Mutating an antibody Fv against a DRBM domain-containing protein

The target is a DRBM domain-containing protein from Ceratobasidiaceae: MSQHFHIWQNWYRQQSMPPPLHWSDAPMTHNGQSAWVTEATLNGRVVARSVASSKSTAQNECARQLLIFFRVPHN

The starting Fv, numbered sequentially along each chain, is: VH: EVQLVESGGNLVQPGGSLRLSCEVSGFSVDDYSMSWVRQAPGQGLEWLSIIVFGVFTFYAESVKDRFTISRPDSKNTLYLQMNSLRAEDTGTYFCARSSDDYLGDLDVWGQGTTVTVSS VL: DIQMTQSPSSLSASVGDRVTITCQASQDINGDANWYQQKPGKAPKLLIYGNSNLHTGVSSKFSGSGSGTHFTLTISSLQPEDIATYYCQQVYSIRFSFGGGTKVEIK

Folding the sequences together gives this model.
């Protein structure tokens, strides 16, 4: 379960008219092994990026980075 | 050289409007989070607003719905539009830059511009 | 919103004294407290960020500490150039509130 992703989405939806945040996932090779890179983009600027063995893990790590950056309390 | 220069402070009547400017040099205003902070005469600092990477805005409750922070695309300039001004809005207004890594850690400040709201 | 209650509001001390200023948060802020110095007629200057980290170029005479809701700024040996008002700030969550300030003077 992507707990940080859930916390982020809940906080983001509570903001008044938040600007679009775009998510992308792509397969890649990392240290010779299959992986996924996830990026979150705000106003054309990458504000979170993670590489992990699965999409859900990469997405959850990006959400954790967003929570830290925006000073959103979380676990 | 990194520099922030505020302007537009003036004498204004209650209920009036005023727009403050912060001219930015030495970095792009869109690469950082930018804040406005004010200080009433003889009083402490009050954080007012932040704009994150030119698009995501947040406001102190005291100025929500009256003040608007913005950054027009073609100028390396930050604005604060102040409407429905009250006597308690009198003070010195600073623009400030957050550090790269942390919102709210205000590591560069302008020298301020003075707003007086009185009849 | 998180309130930051700073004490004392003013103090007067002798040159060379160790000075301690305190700040109380209305809730646990996970060490996300900053300290600023403002000399008369000047803009504030960041001294300490993240509770205890010295900002670039700041003298090591300044130190920050604390946890939970209680935070302190210490000036190890007060000098005339340290006459200023000092502010704490929470940066735990957006709406980054400041304390009311502590004016420091020399006897």
């Amino acid at each position: 379960m992507s707990q940080h992703f859930h916390i982020w989405q809940n906080w983001y939806r509570q903001q008044s008219m938040p600007p679009p945040l775009h998510w992308s996932d792509a397969p890649m090779t990392h240290n010779g092994q299959s992986a996924w890179v996830t990026e979150a983009t705000l106003n054309g600027r990458v504000v979170a990026r993670s590489v992990a063995s699965s999409k859900s893990t990469a997405q959850n790590e990006c959400a954790r980075q967003l929570l830290i950056f925006f000073r959103v309390p979380h676990n | 050289e990194v520099q922030l220069v505020e302007s537009g402070g003036n004498l204004v009547q209650p209920g009036g409007s005023l727009r403050l400017s912060c001219e930015v040099s030495g970095f792009s205003v869109d690469d950082y989070s930018m804040s406005w902070v004010r200080q009433a005469p003889g009083q402490g600092l009050e954080w007012l607003s932040i704009i994150v990477f030119g698009v995501f805005t947040f406001y102190a409750e005291s100025v929500k719905d009256r003040f608007t922070i913005s950054r027009p695309d073609s100028k390396n300039t930050l604005y604060l539009q102040m409407n429905s001004l009250r006597a308690e809005d009198t003070g010195t207004y600073f623009c400030a830059r957050s550090s790269d890594d942390y919102l709210g850690d205000l590591d560069v400040w302008g020298q301020g511009t003075t707003v007086t709201v009185s009849s | 919103d998180i309130q930051m209650t700073q004490s004392p509001s003013s103090l007067s001390a002798s040159v060379g004294d160790r000075v301690t200023i305190t700040c109380q948060a209305s809730q646990d802020i996970n060490g996300d407290a900053n300290w600023y110095q403002q000399k008369p007629g000047k803009a504030p200057k960041l001294l300490i960020y993240g509770n205890s980290n010295l900002h670039t170029g700041v003298s090591s005479k300044f130190s920050g500490s604390g946890s939970g809701t209680h935070f302190t700024l210490t000036i190890s040996s007060l000098q005339p150039e340290d006459i200023a008002t000092y502010y704490c700030q929470q940066v735990y969550s957006i709406r980054f509130s400041f304390g009311g300030g502590t004016k420091v003077e020399i006897k």

Every structure, and every gain, loss or neutral effect, is computed rather than measured.

What happens to predicted affinity when heavy F56Y is introduced? It rises, and this variant becomes the running best. In CDR-H2, the phenylalanine lies against target W11, Y12, Q15, P18, P19, L42 and F70, of which the more polar tyrosine keeps only P18, P19 and F70. Neighbouring residues also shed some contacts, but heavy V52 and F53 reach target L42, and heavy D30 gains a backbone hydrogen bond to target R45. The benefit may come from this resettling of the loops.

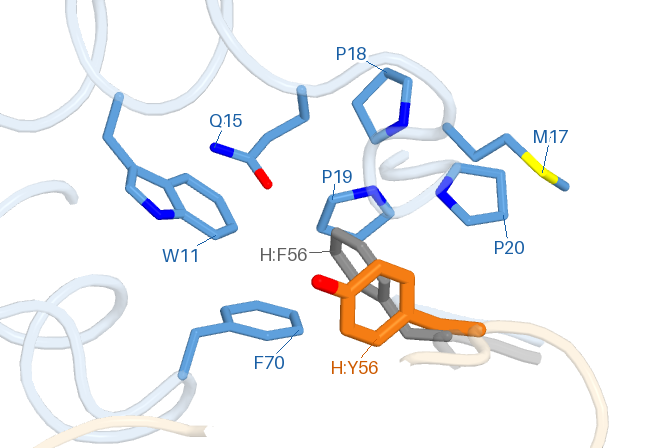
Heavy F56Y beside target P18, P19 and F70, with the old side chain gray, the new one orange and target residues blue. Only one of the repeated predictions is pictured each time, with dashes for its possible hydrogen bonds; some don't hold up in repeat predictions, and the text doesn't count them.

Does the variant with heavy D30N/Y56I/L103V and light F96V lose predicted affinity? Yes, a great deal, and it cannot be placed reliably on the target. All four original residues make contacts: heavy D30 with target R45, heavy Y56 with the target's P18 patch, heavy L103 with target F69, F70 and R71, and light F96 with target R71. Shrinking three side chains probably loosens the packing, though no single mutation can be blamed.

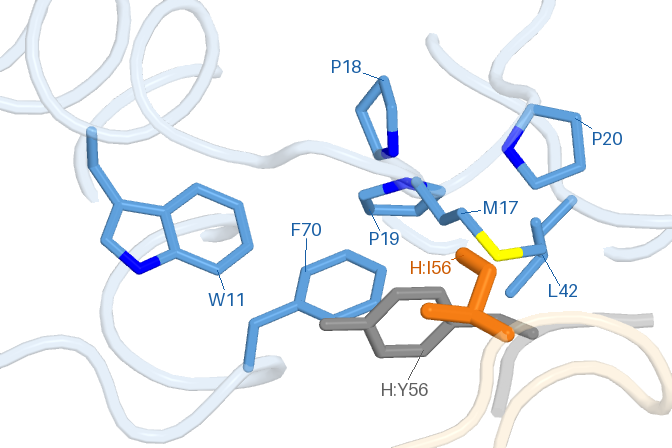
Heavy Y56I, overlaid on the earlier pose, near target P18, P19 and F70.

Does heavy D100E with light N30Y reduce predicted affinity? Yes, sharply, leaving no dependable binding pose. Neither original residue, in CDR-H3 and CDR-L1 respectively, touches the target consistently, so the contacts do not explain the loss.

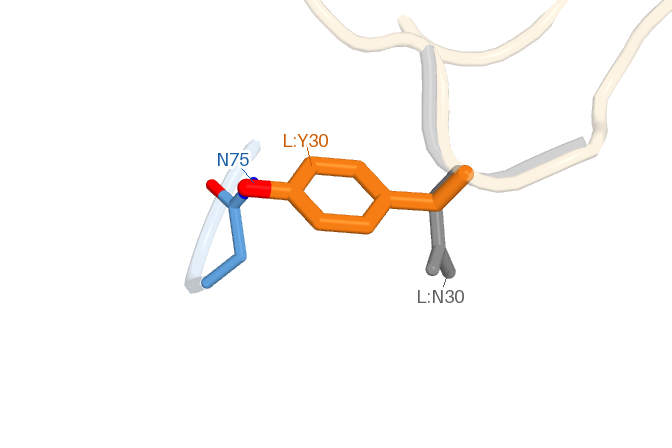
Light N30Y, overlaid on the earlier pose, near target N75.

What happens when heavy M34I/F53L/Y56M and light Y92D are introduced? Computed affinity falls steeply, and the pose becomes uncertain. Heavy M34 has no stable target contact, but the other mutations each remove an aromatic ring from the interface: heavy F53 from target L42, R45 and F69, heavy Y56 from target P18, P19 and F70, and light Y92 from target P73. Aliphatic or charged replacements may cover these largely nonpolar surfaces less well.

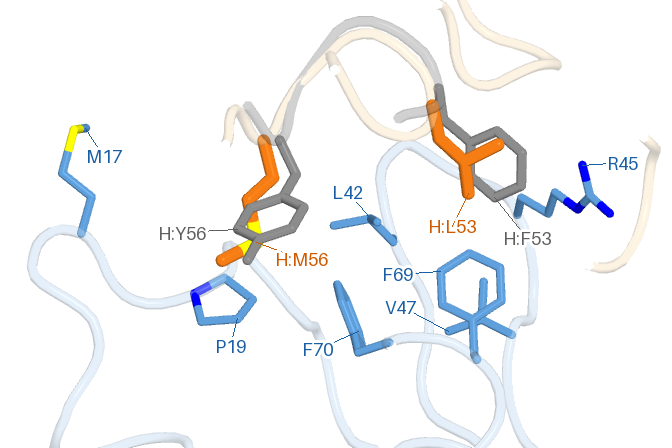
Heavy F53L/Y56M among target P19, L42, R45, F69 and F70.

Does the light D32S/Y92F variant lose predicted affinity? Yes, heavily, and no convincing complex emerges. Light D32 in CDR-L1 forms a salt bridge with target R71, which neutral serine cannot replace. Light Y92, resting on target P73, gives up only its hydroxyl, so the missing charge is the likelier cause.

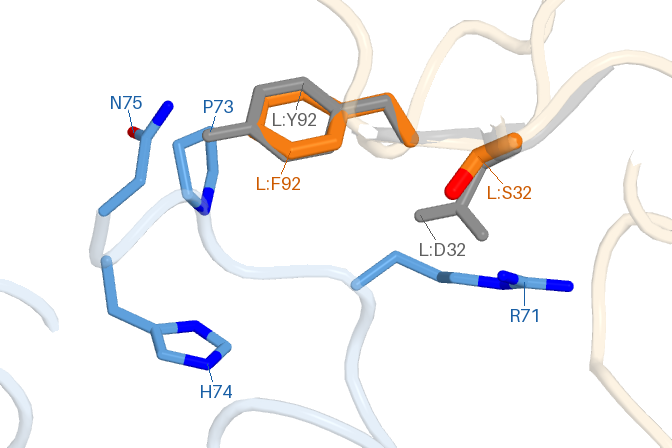
Light D32S/Y92F, overlaid on the earlier pose, near target R71 and P73.

Do heavy F58L/D105F and light D32H/S93G reduce modelled affinity? Yes, severely. Heavy D105 and light D32 both pair with the positive charge of target R71, and neither replacement holds a contact. Glycine at light 93 leaves target P73, heavy 58 loses a glancing touch on target Q15, and contacts with target R45, L42 and F70 slip elsewhere. Stripping both acidic partners from the arginine plausibly does most of the harm.

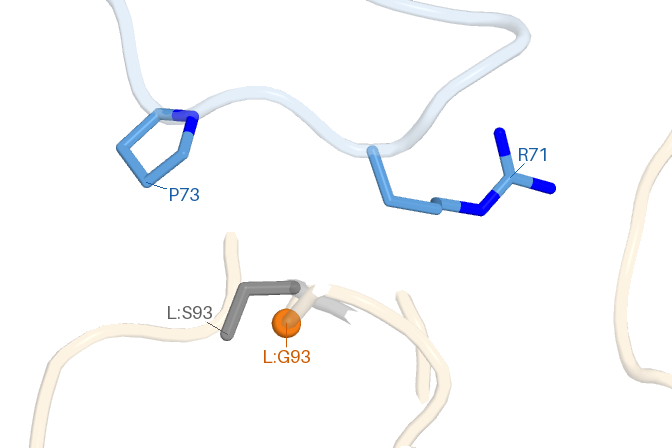
Light S93G beside target R71 and P73.

What happens to predicted affinity with heavy Y56H/D105G? It drops far, with no trustworthy pose to inspect. Histidine offers target P18, P19 and F70 a smaller, more polar ring, while glycine removes a salt bridge to target R71 and may make CDR-H3 floppier. Either or both could be responsible.

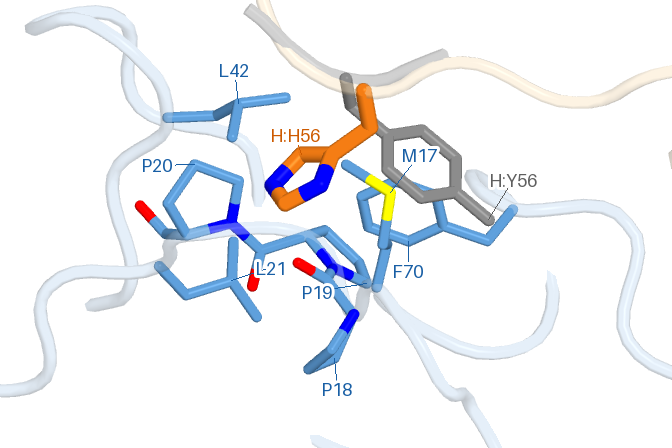
Heavy Y56H, overlaid on the earlier pose, near target P18, P19 and F70.

Does the variant with heavy F58L/D101L and light D32E/S93V lose predicted affinity? No, it gains, and all four mutations enter the running best. Light E32 keeps the salt bridge to target R71 with a longer side chain, light V93 meets target P73 with a nonpolar group in place of serine, and light I94 now leans on target R71. Neither new heavy-chain leucine contacts the target steadily. This suggests that the light-chain mutations matter more, although none is tested alone.

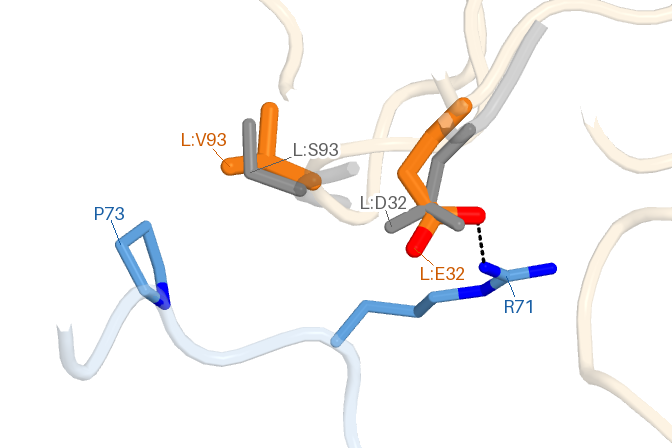
Light D32E/S93V beside target R71 and P73.

Does light V91A reduce computed affinity? Yes, by a wide margin. Alanine at this CDR-L3 position retains the backbone hydrogen bond to target R71 but loses valine's packing against it. The arginine also loses its hydrogen bond with heavy L103 and its salt bridge with heavy D105. Since this is the only mutation, valine's branched side chain appears to help seat the arginine between the chains.

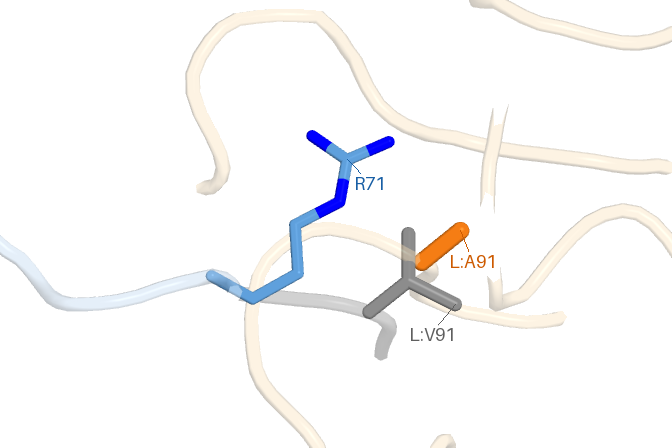
Light V91A beside target R71.

What happens when light A33V is introduced? Predicted affinity holds about steady, and the mutation is not carried forward. Neither alanine nor valine at this CDR-L1 position makes a lasting target contact, and the extra bulk seems to be tolerated.

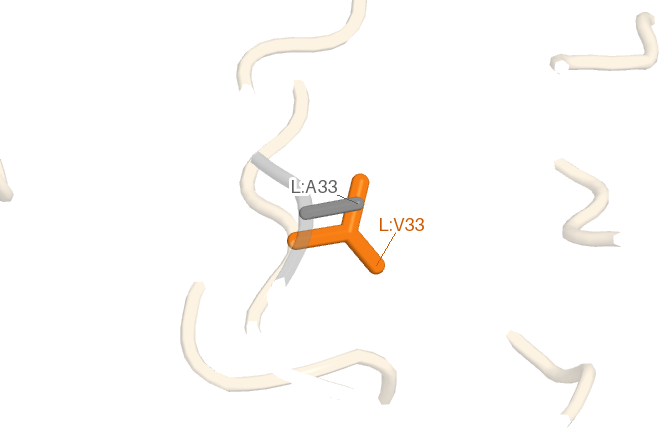
Light A33V, with no target residue near enough to draw.

Does the heavy V52I/F53Y variant lose predicted affinity? Yes, it does. Both CDR-H2 residues keep their partners: target L42 and F69 for the isoleucine, and those plus target N43, R45 and V47 for the tyrosine. Elsewhere, target R71 loses its bonds to heavy L103 and D105 and its packing with light V91. The larger side chains may shift how the Fv sits, but their own contacts do not explain the decline.

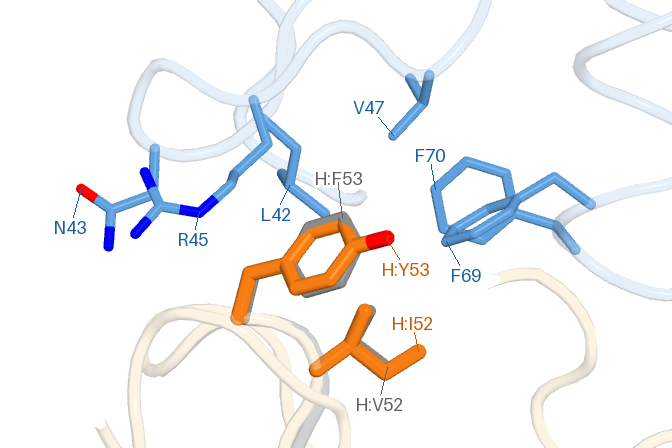
Heavy V52I/F53Y among target L42, N43, R45, V47 and F69.

Does heavy Y56W/Y102N reduce predicted affinity? No, it raises it, and both mutations join the running best. Tryptophan keeps target P18, P19 and F70, adds target W11 and P20, and hydrogen bonds to the backbone of target M17. Heavy N102 lies against target R71, as the tyrosine does before it. That arginine gains a backbone-to-backbone hydrogen bond with light I94 while losing the same contacts as in the previous variant, so those losses need not be harmful. The broad indole ring is the likelier source of the gain, though it is not tested separately.

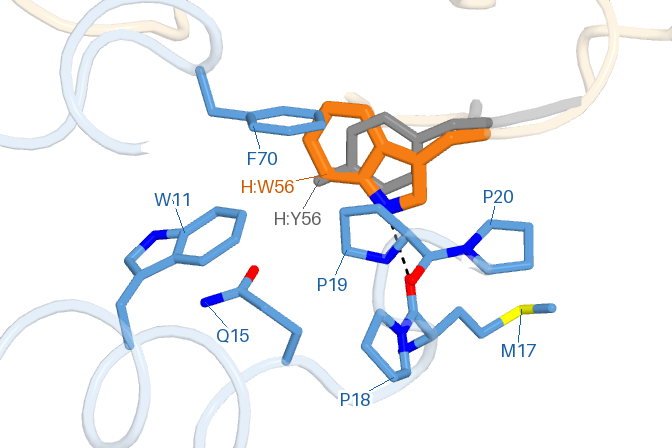
Heavy Y56W among target W11, M17, P18, P19, P20 and F70.

Does the light E32W/Y92F variant lose modelled affinity? Yes, and the loss is large. Tryptophan rests against target R71 but cannot form glutamate's salt bridge. Light F92 gains a backbone hydrogen bond to the arginine, which the tyrosine only grazes. Packing and a hydrogen bond apparently cannot stand in for the negative charge.

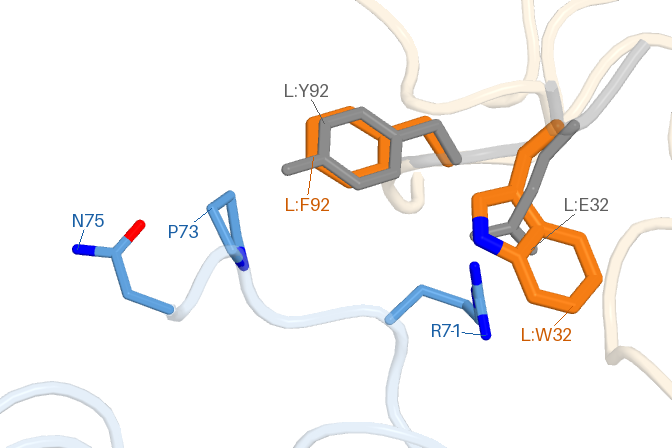
Light E32W/Y92F near target R71, P73 and N75.

Does heavy L103P with light V91A reduce predicted affinity? Yes, greatly. Proline in CDR-H3 abandons leucine's contact with target F69 and sits against target R71 instead. Light A91 scarcely reaches that arginine, whose backbone hydrogen bonds with light 91 and I94 both disappear. Light V91A is already damaging alone, so the proline's share is unclear.

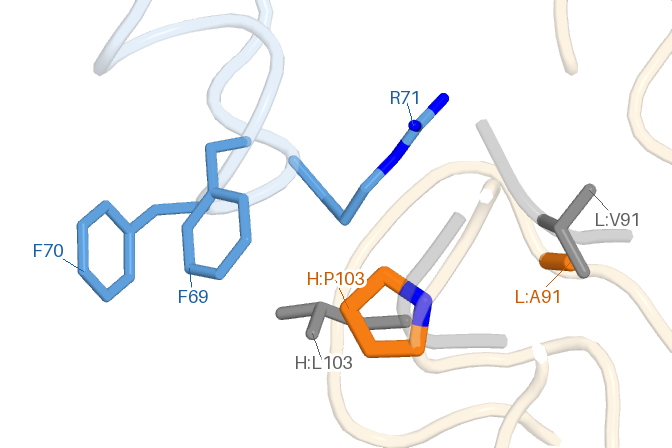
Heavy L103P and light V91A near target F69, F70 and R71.

What happens when heavy N102R and light Y92W are introduced? Computed affinity stays about the same, and the running best is unchanged. Light W92 spreads over target P73 and H74, while heavy R102 puts a positive charge close to target R71. That target residue regains its lost contacts with heavy L103, heavy D105 and light V91, but drops its hydrogen bond with light I94. Added packing and charge repulsion may cancel out.

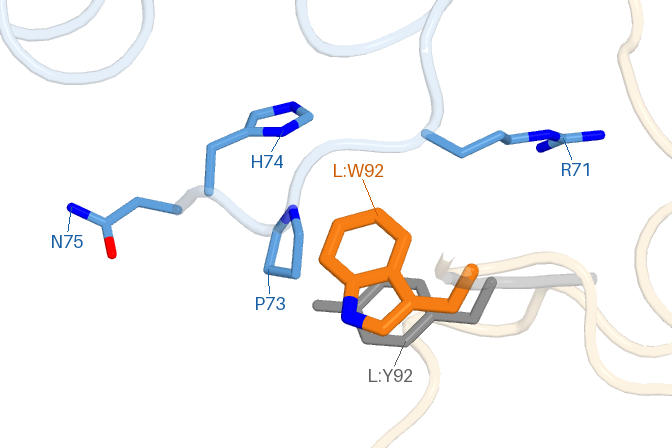
Light Y92W near target R71, P73 and H74.

The best design overall, predicted to bind far better than the start, carries heavy F56W/F58L/D101L/Y102N and light D32E/S93V: VH: EVQLVESGGNLVQPGGSLRLSCEVSGFSVDDYSMSWVRQAPGQGLEWLSIIVFGVWTLYAESVKDRFTISRPDSKNTLYLQMNSLRAEDTGTYFCARSSDLNLGDLDVWGQGTTVTVSS VL: DIQMTQSPSSLSASVGDRVTITCQASQDINGEANWYQQKPGKAPKLLIYGNSNLHTGVSSKFSGSGSGTHFTLTISSLQPEDIATYYCQQVYVIRFSFGGGTKVEIK

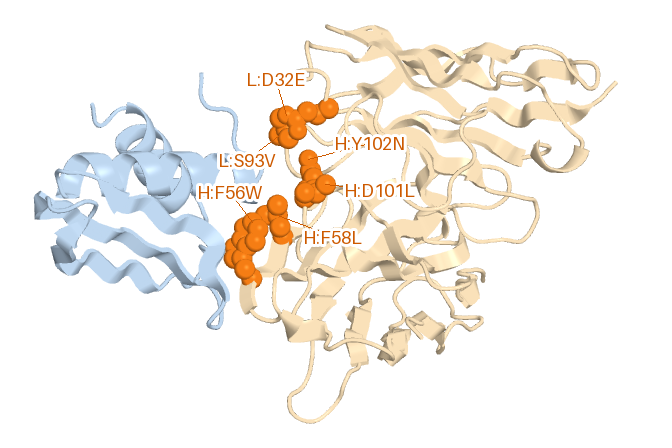
The final complex, with the target pale blue, the binder pale orange and side chains that differ from the start as orange spheres.

The predictions favor a binder that surrounds target R71 with negative charge and close packing. Light 32 is best kept acidic, as every variant without that charge fares much worse, though each carries other mutations too. Light 91 prefers valine to alanine, while light F96, heavy N102 and the backbone of light I94 complete the site. The salt bridge from heavy D105 is absent in the best design, yet both variants replacing that residue do poorly. Nearby, nonpolar light V93 covers target P73.

On the heavy chain, the predictions favor a large aromatic able to donate a hydrogen bond at position 56, with tryptophan covering target W11, P18 to P20 and F70. Hydrophobic heavy V52, F53, V55 and L103 cover the surface around target L42 and F69, and heavy D30 and D31 engage target R45. The results argue against smaller side chains at heavy 56, enlarging heavy 52 and 53 together, trimming light V91, and leaving target R71 without an acidic partner.